The target was the transcriptional regulator MraZ from Alphaproteobacteria.

Target sequence: MVSEAFRGEFYQKVDSKARVSIPAAFRRILEAEDASTTESRPRVYMVYGGKNRNFVECYSKAGADALAAKIEGMEMGSPERDRAERDLISRSVMVEIEPDGRIVLPLKVRAKMGFSAEESAGEAAFAGFTNRFKLYRREVYDAENEDDDDDGVDPLALVGRASRAG

Starting nanobody (VHH), numbered sequentially along the chain: EVQLVESGGGLVQPGGSLTLSCAASGSTSSIQVMAWYRQAPGKKRELVAGIWRAGLTIYMDSVKGRFTISRDNAKNSVYLQMNSLRAEDTAVYYCAAFELFGADAGNYGIYWGQGTLVTVSS

The two are predicted to dock like this:
């Protein structure tokens, strides 16, 4: 079944206690994709692994389970699976969404994003990537968007290229 | 543990240049971000420039084009080249390291140097 896609770019203030509001559109998806929300607060799973990633990758409960299932399909004991488990499973943290729609950024998430307790305040960028979203320090997001490899290809043409015949 | 030692601060005239250095020692393999922060009297500490493990650099708007952050992996060092210095750049500059994979550091993965003073004055 196709889940509602995480869409859009959003900018949210990070306060001095490392709290940030999850965009309402993303929060609705996180709630809808978490079957246990009637007895607990909705959850977001934040992946901070991957040494070359400049972002934290965030999943709903269902999305996190789907990622784990994909990794479980990899060859047992292979170096590739071990690396995926370390960076995507071990280096991941679950965070509960507060009733006001905010989360408190865990310390390892803050470190990945480059936020320190010594800063007065900052801004985070939330960017939707269909089945997940990415979380950046705003300046990092802006810098990555300045490094543009646009070859002039219409983005719908790229989607056509990825279509399967089989 | 990561230890950070800054150097290169001093008194300089407006329009002048300085290079700040920060040498990291200890368990440096898990450092994700190296950064320079500064704190002027009566102000909160602010990010000046950062360099991520993958090589991405960022700068606060007021220093873009004047400051350049770089790193030397062989020496576990990060540098801040500061050109066209202005009076408003006067501050204590702090090196910071963001360690991603430390198990139970008391600072929870963020390490600070003791700071180096930069004074821009005629």
């Amino acid at each position: 079944m196709v889940s509602e896609a995480f869409r859009g770019e959003f900018y949210q203030k990070v306060d001095s206690k490392a709290r940030v509001s999850i965009p309402a559109a993303f929060r609705r998806i996180l709630e809808a994709e978490d079957a246990s929300t009637t007895e607990s607060r909705p959850r977001v799973y934040m992946v901070y692994g991957g040494k070359n990633r400049n972002f934290v990758e965030c999943y709903s409960k269902a999305g996190a389970d789907a990622l784990a299932a994909k990794i479980e399909g990899m060859e047992m004991g292979s170096p590739e699976r071990d690396r995926a488990e370390r960076d995507l499973i071990s280096r991941s943290v679950m965070v509960e969404i507060e009733p006001d729609g905010r989360i408190v950024l865990p310390l390892k998430v803050r470190a990945k994003m480059g936020f320190s307790a010594e800063e007065s305040a900052g801004e985070a960028a939330f960017a939707g990537f269909t089945n997940r979203f990415k979380l950046y320090r705003r300046e990092v997001y802006d810098a990555e968007n300045e490094d543009d490899d646009d070859d002039g290809v219409d983005p719908l043409a790229l989607v056509g290229r990825a279509s399967r015949a089989g | 543990e990561v230890q950070l030692v800054e150097s290169g601060g001093g008194l300089v005239q407006p329009g002048g240049s300085l290079t700040l250095s920060c040498a990291a020692s200890g368990s440096t393999s898990s450092i994700q971000v190296m950064a320079w922060y500064r704190q002027a009297p009566g102000k909160k500490r602010e990010l000046v420039a950062g360099i991520w493990r993958a090589g991405l650099t960022i700068y606060m708007d007021s220093v873009k084009g004047r400051f350049t952050i770089s790193r030397d992996n062989a020496k576990n060092s990060v540098y801040l080249q500061m050109n066209s210095l202005r009076a408003e750049d006067t501050a204590v500059y702090y090196c910071a390291a963001f360690e991603l994979f430390g198990a139970d550091a008391g600072n929870y993965g963020i390490y600070w140097g003791q700071g180096t003073l930069v004074t821009v004055s005629s």

All structures and binding outcomes described here were computed, and none was measured.

Trial 1 changed glycine 102 to tryptophan in the binder's CDR3. The predicted outcome was a loss of affinity relative to the parent, meaning the best design so far, here the starting sequence. Gly102 had only grazed target Lys108, and the variant could not be placed reliably on the target, so the contacts left the loss unexplained. The mutation was dropped.

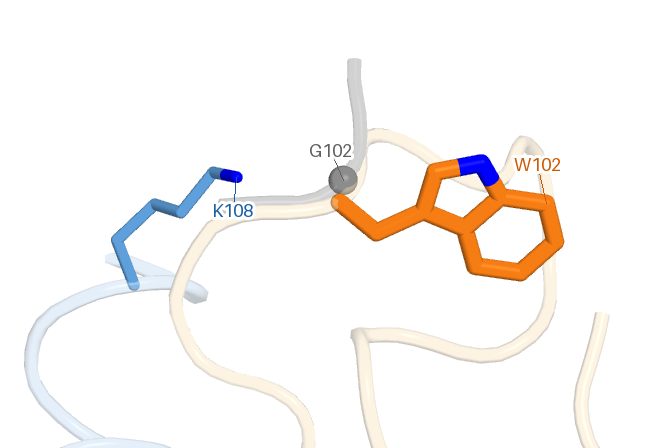
Glycine 102 to tryptophan near target Lys108, with the old residue in gray, the new one in orange and target residues in blue. In every panel, a dashed line is a polar contact in that particular model; the text goes by what most predictions agree on, which may be fewer bonds.

Trial 2 combined tryptophan 52 to asparagine in CDR2 with alanine 105 to proline in CDR3. Predicted engagement of the target waned. Trp52 had rested against target Asn54 and Val140, whereas Ala105 had made no lasting contact. The variant's binding position was uncertain, and this trial alone could not divide the blame. Neither mutation was kept.

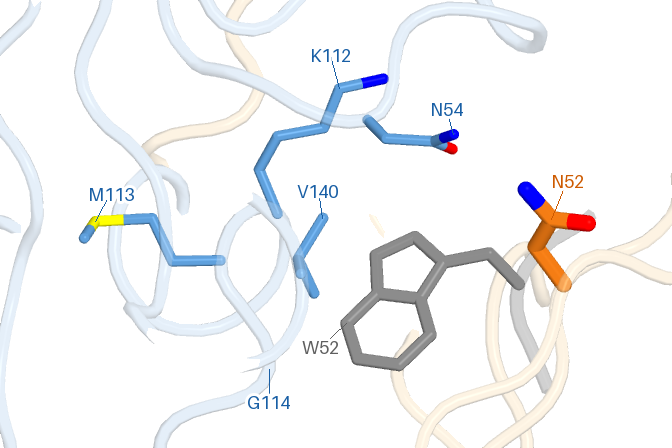
Tryptophan 52 to asparagine, overlaid on the parent's pose near target Asn54 and Val140.

Trial 3 made tryptophan 52 to asparagine by itself. After this mutation, the binder showed a computed loss in affinity and again had no dependable pose. The proline was therefore not needed for a loss. A small polar amide probably could not cover target Asn54 and Val140 as the broad indole ring had, and Trp52 stayed.

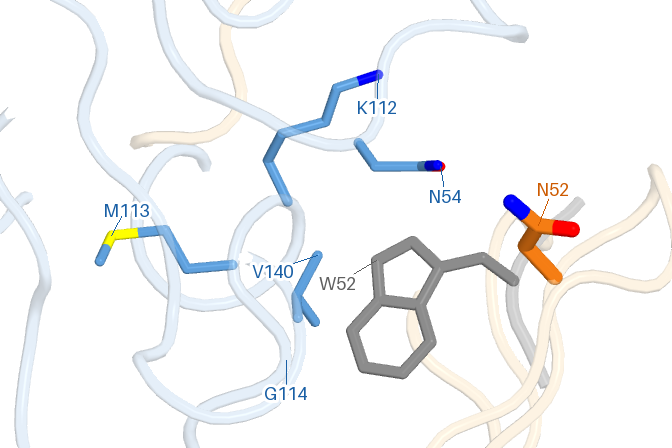
Tryptophan 52 to asparagine on the parent's pose, with target Asn54, Lys112 and Val140.

Trial 4 changed alanine 54 to tyrosine and leucine 56 to phenylalanine, both in CDR2. Put simply, the pair was predicted to make the binder stick less tightly. Ala54 had touched target Asn52, while Leu56 had lain against target Asn54 and the helical residues Val140, Ala143 and Glu144. Two aromatic rings may have crowded this area, though no reliable structure emerged to show it. Both were discarded.

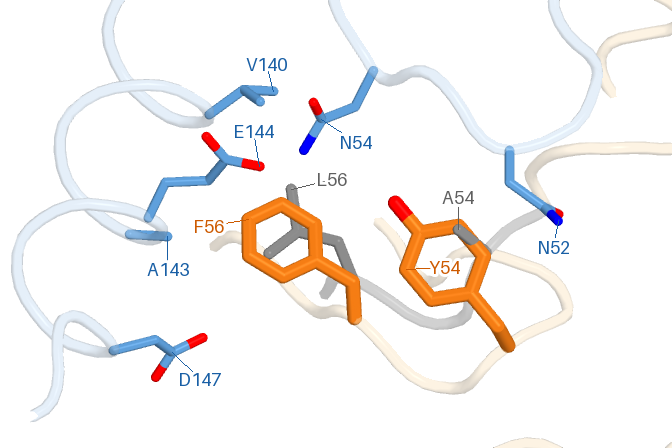
Alanine 54 to tyrosine and leucine 56 to phenylalanine, with target Asn52, Asn54, Val140, Ala143 and Glu144.

Trial 5 changed leucine 100 to serine in CDR3. When this went into the binder, predicted affinity rose sharply. Leucine had leaned on target Tyr48 and Lys112. Serine instead fitted against the target helix at Ala111 and Lys112 and hydrogen-bonded to the backbone of both. Elsewhere, binder Trp52 gained a hydrogen bond to the target's Lys112 backbone, and binder Val33 and Phe101 reached target Gly114 and Tyr48, respectively. The smaller side chain seemed to let the surrounding loops settle closer. This variant became the parent.

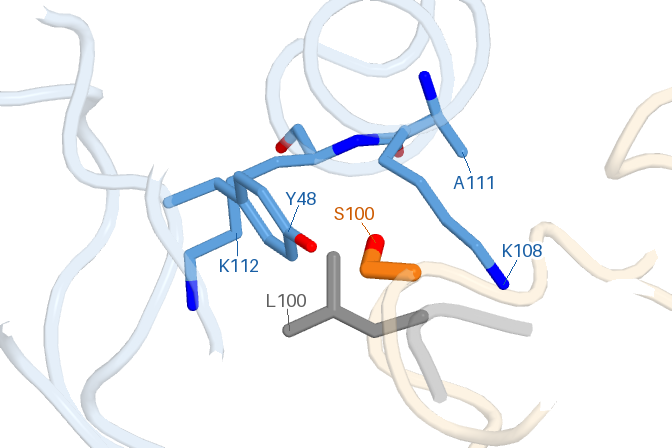
Leucine 100 to serine, with target Tyr48, Lys108, Ala111 and Lys112.

Trial 6 changed tryptophan 52 to methionine. The predicted outcome was a large loss of affinity. Methionine still touched target Asn54 and Val140, but it had no side-chain donor for the hydrogen bond to the target's Lys112 backbone. Binder Ala54 and Leu56 also lost contacts. Hydrophobicity alone was apparently not enough here, and the tryptophan was retained.

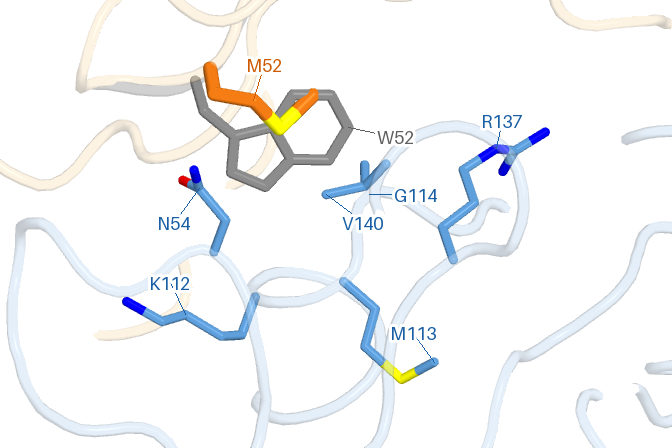
Tryptophan 52 to methionine, with target Asn54, Lys112 and Val140.

Trial 7 paired valine 33 to lysine in CDR1 with phenylalanine 101 to lysine in CDR3. Modelled engagement of the target waned greatly. Phe101 had nestled among target Tyr48, Gly49, Lys51 and Arg91, whereas its replacement found no steady partner. Binder Lys33 hydrogen-bonded to the target's Lys112 backbone, but Trp52 lost its own bond there and the binder shifted. Added positive charge may have suited this lysine- and arginine-rich area poorly. Neither mutation was carried forward.

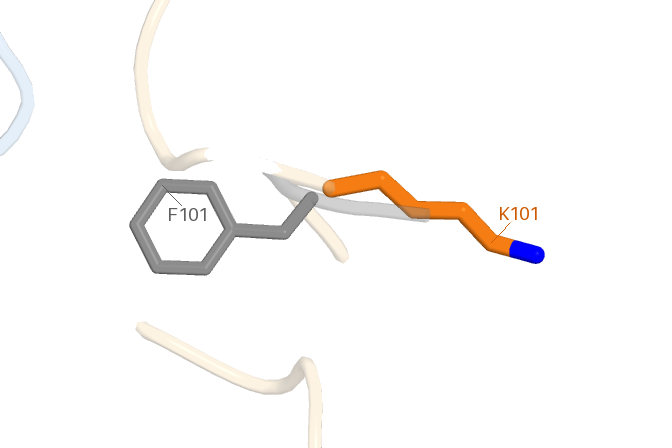
Phenylalanine 101 to lysine, with the parent overlaid on the new pose and no target residue near enough to draw.

Trial 8 changed only phenylalanine 101 to glutamine. Afterward, the binder showed a large predicted loss in affinity relative to the parent. Glutamine hydrogen-bonded to target Arg91 but gave up the ring's contacts with target Tyr48, Gly49 and Lys51, and binder Trp52 lost its hydrogen bond. The new polar contact appeared to be a poor exchange for broad aromatic packing, and Phe101 stayed.

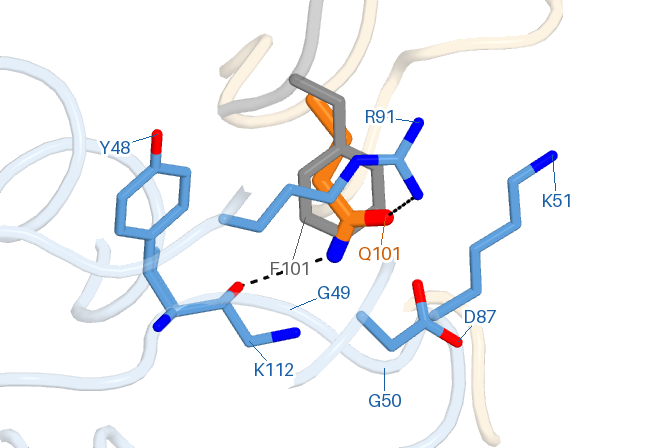
Phenylalanine 101 to glutamine, with target Tyr48, Gly49, Lys51 and Arg91.

Trial 9 changed serine 100 to tyrosine and aspartate 104 to valine in CDR3. In short, the binder was expected to stick far less tightly. Tyr100 reached target Tyr48 and hydrogen-bonded to the backbone of target Lys51, yet the contacts that binder Val33 and Trp52 had gained with serine disappeared. Val104 lacked the aspartate's faint contact with target Lys108. The pattern suggested too much bulk at position 100, although the two effects were not separated. The parent stood.

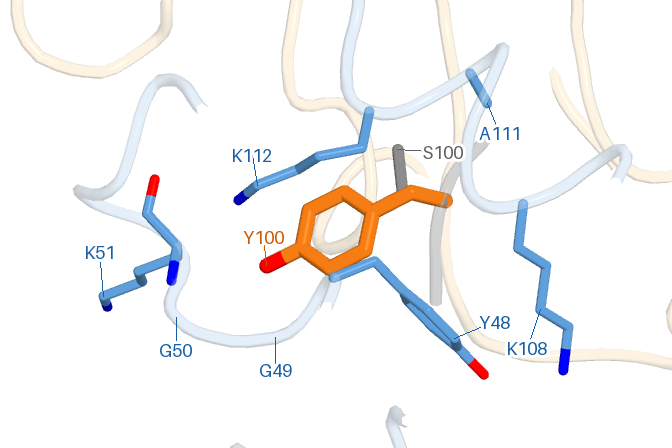
Serine 100 to tyrosine, with target Tyr48, Lys51, Ala111 and Lys112.

Trial 10 changed arginine 53 to asparagine and leucine 56 to isoleucine in CDR2. With both in the binder, computed affinity rose. Arg53 had held a positive charge close to target Lys51, while the neutral asparagine hydrogen-bonded to that lysine's backbone and to target Asn52. Ile56 kept the leucine's partners, and binder Trp52 gained contact with target Met113 and Gly114. Relief of charge repulsion was a plausible cause, though the isoleucine may have contributed. Both mutations passed into the new parent.

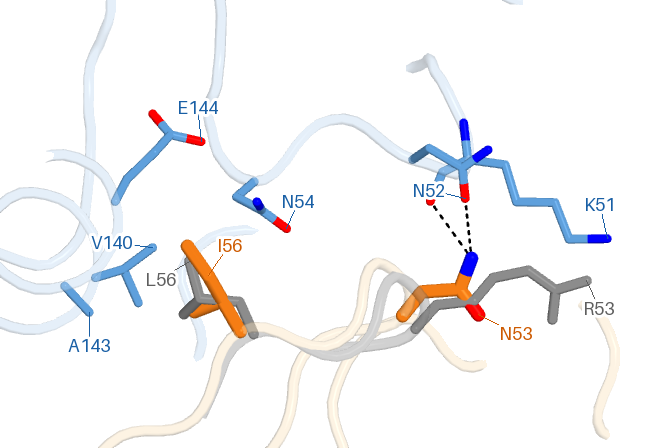
Arginine 53 to asparagine and leucine 56 to isoleucine, with target Lys51, Asn52, Asn54 and Val140.

Trial 11 changed phenylalanine 101 to tyrosine and glycine 102 to glutamate. The predicted outcome was a loss of affinity. Tyrosine preserved most of the ring's packing and added hydrogen bonds to the target backbone at Gly50 and Lys51. However, the backbone of Gly102 had by now bonded to target Lys108, and Glu102 made no lasting contact, despite a charge opposite to the lysine's. Binder Ser100 also lost a hydrogen bond. Either mutation could have been responsible, and both were dropped.

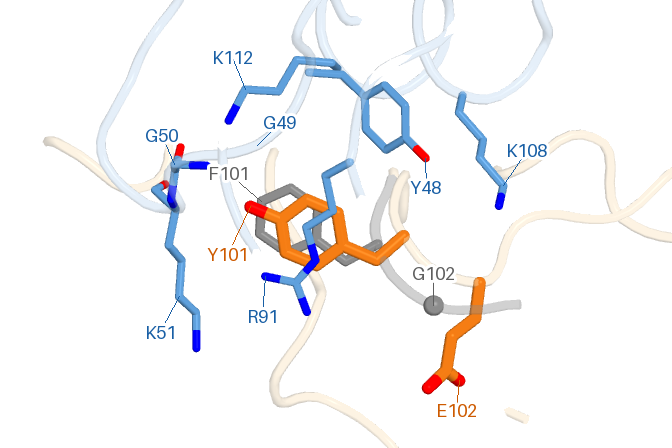
Phenylalanine 101 to tyrosine and glycine 102 to glutamate, with target Tyr48, Gly50, Lys51, Arg91 and Lys108.

Trial 12 made tryptophan 52 to asparagine in the current parent. Predicted engagement waned steeply, and no trustworthy pose remained. In this parent, the indole had spanned target Asn54, Met113, Gly114 and Val140 while hydrogen-bonding to the backbone of target Lys112. That wider role may explain why removing it cost more than in the starting design. Trp52 was kept.

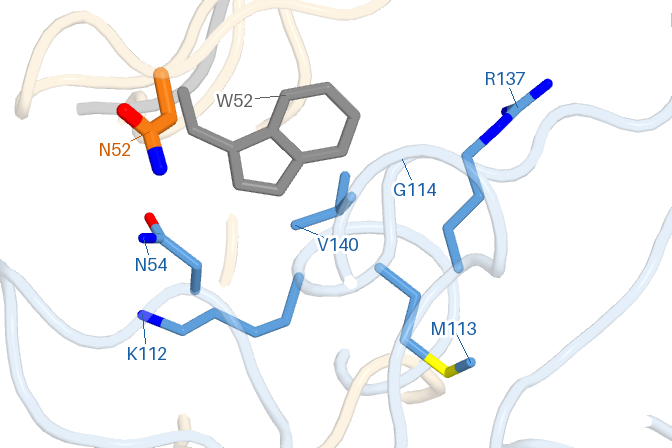
Tryptophan 52 to asparagine on the parent's pose, with target Asn54, Lys112, Met113, Gly114 and Val140.

Trial 13 joined tryptophan 52 to asparagine with serine 100 to isoleucine. After these mutations, the binder showed a large modelled loss in affinity and could not be placed with confidence. Ser100 had sat against target Ala111 and Lys112 and bonded to the backbone of target Lys108. Since replacing Trp52 was enough for a large loss, the trial said little about isoleucine. The parent was unchanged.

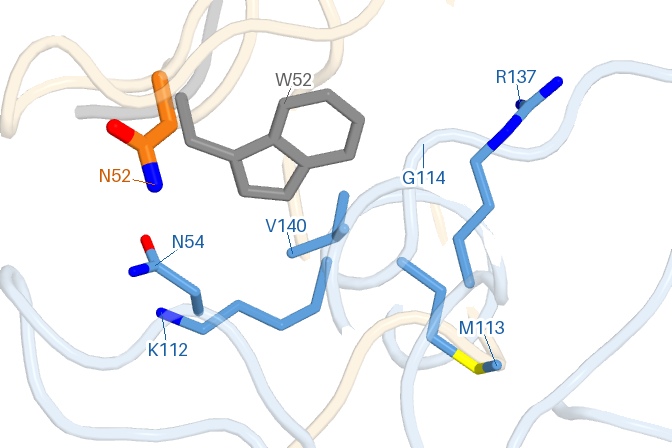
Tryptophan 52 to asparagine, with the variant overlaid on the parent's pose near target Asn54, Lys112, Arg137 and Val140.

Trial 14 changed serine 30 to glycine in CDR1 and serine 100 to valine in CDR3. Put simply, the pair was predicted to make the binder stick more tightly. Position 30 had no steady target contact before or after. Val100 gave up the serine's hydrogen bond but still fitted against target Ala111 and Lys112, and the backbone of binder Glu99 gained a bond to target Lys108. A compact nonpolar side chain may have filled the space better, although an indirect effect of the glycine could not be excluded. This variant became the parent.

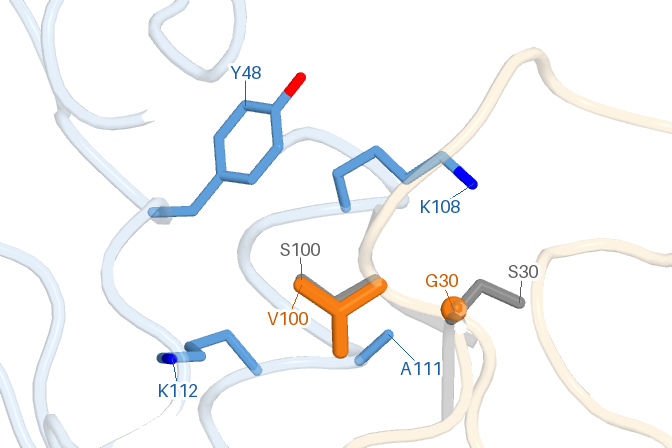
Serine 30 to glycine and serine 100 to valine, with target Tyr48, Lys108, Ala111 and Lys112.

Trial 15 changed asparagine 53 to tyrosine and glycine 102 to tyrosine. When both were put into the binder, predicted affinity held about level. Tyr53 touched target Lys51 without the asparagine's hydrogen bond, and Tyr102 lost the glycine's bond to target Lys108. Binder Gln32 gained a bond to target Lys112, which may have compensated, but the contacts did not clearly explain the tie. The parent was retained.

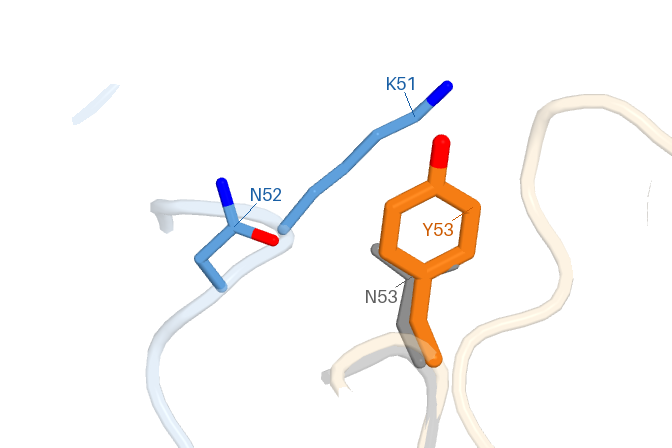
Asparagine 53 to tyrosine, with target Lys51 and Asn52.

Trial 16 changed valine 33 to aspartate and valine 100 to threonine. The predicted outcome was a large loss of affinity, with no reliable pose. Val33 had lightly brushed target Ala111, Lys112 and Gly114, and Val100 had pressed on the same helix. Polar groups, especially a charged aspartate, are costly to remove from water without good partners, which may have mattered here. Neither mutation was isolated, and neither was kept.

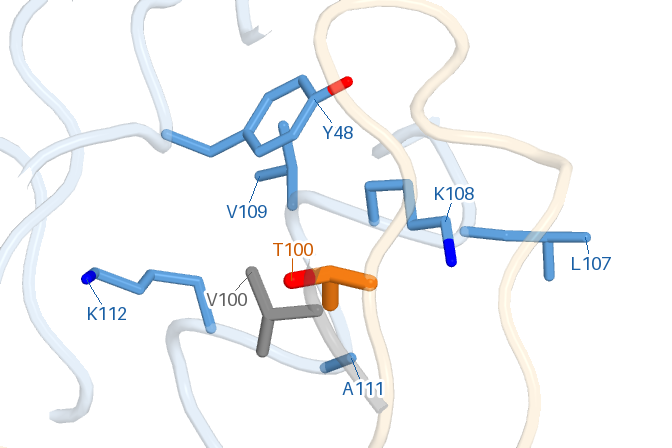
Valine 100 to threonine on the parent's pose, with target Tyr48, Lys108, Ala111 and Lys112.

Trial 17 changed valine 100 to isoleucine and phenylalanine 101 to leucine. Computed engagement of the target waned. Ile100 touched target Tyr48 in place of Ala111, and Leu101 retained only target Arg91 among the ring's partners. Binder Trp52 also lost contact with target Met113 and Gly114. Both mutations preserved hydrophobic character, so shape seemed to matter at one or both positions. They were set aside.

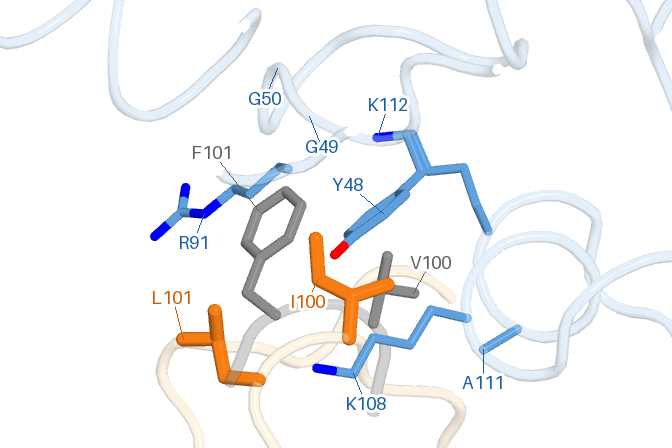
Valine 100 to isoleucine and phenylalanine 101 to leucine, with target Tyr48, Arg91, Ala111 and Lys112.

Trial 18 combined tryptophan 52 to asparagine with threonine 57 to isoleucine in CDR2. Afterward, the binder showed a large predicted loss in affinity, and its placement was uncertain. Thr57 had only skimmed target Ala143, so losing the indole's packing and hydrogen bond was the likelier cause, in line with trial 12. Neither mutation was adopted.

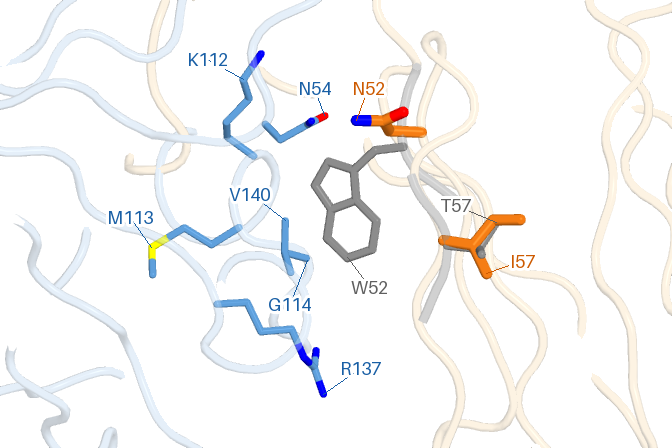
Tryptophan 52 to asparagine and threonine 57 to isoleucine on the parent's pose, with target Asn54, Lys112 and Val140.

The best design overall came from trial 14. It had a confidently modelled interface and ranked far above the start in predicted binding. Its net mutations were serine 30 to glycine, arginine 53 to asparagine, leucine 56 to isoleucine and leucine 100 to valine.

Final sequence: EVQLVESGGGLVQPGGSLTLSCAASGSTSGIQVMAWYRQAPGKKRELVAGIWNAGITIYMDSVKGRFTISRDNAKNSVYLQMNSLRAEDTAVYYCAAFEVFGADAGNYGIYWGQGTLVTVSS

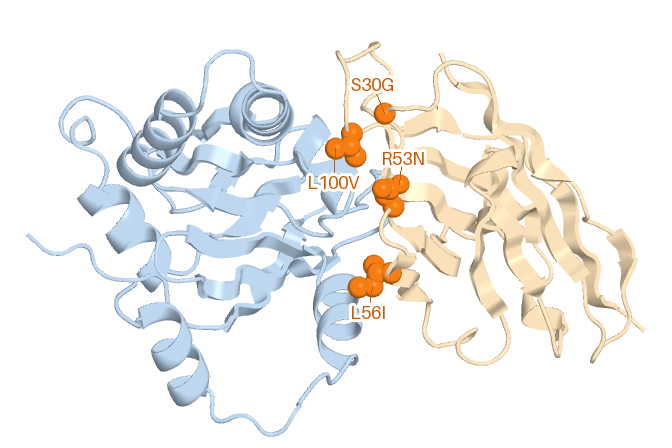
The whole final complex, with the target in pale blue, the binder in pale orange and the side chains that differ from the start as orange spheres.

Against this target, the predictions favored two aromatic anchors on the binder. Trp52 covered target Asn54, Met113, Gly114 and Val140 and hydrogen-bonded to the target's Lys112 backbone, while Phe101 lay among target Tyr48, Gly49, Lys51 and Arg91. They also favored a small side chain at binder position 100, against the target helix at Ala111 and Lys112. Serine ranked far above leucine there, and valine, together with Gly30, ranked higher still. In CDR2, the preferred pairing was a neutral Asn53 beside target Lys51 and an aliphatic Ile56 against the helix bearing target Val140. Binder Ile58, Phe98 and Ile110 and the framework residues Tyr37, Arg45 and Trp112 extended the interface but were never varied.

The predictions disfavored asparagine or methionine at binder position 52, glutamine at 101 and tryptophan at 102, although a variant with tyrosine at 102 held level. On the weaker evidence of paired mutations, they also argued against a charge at 33, a positive charge at 53, lysine or leucine at 101, and aromatic rings at both 54 and 56. New hydrogen bonds generally did not pay when they came at the expense of the two anchors' contacts.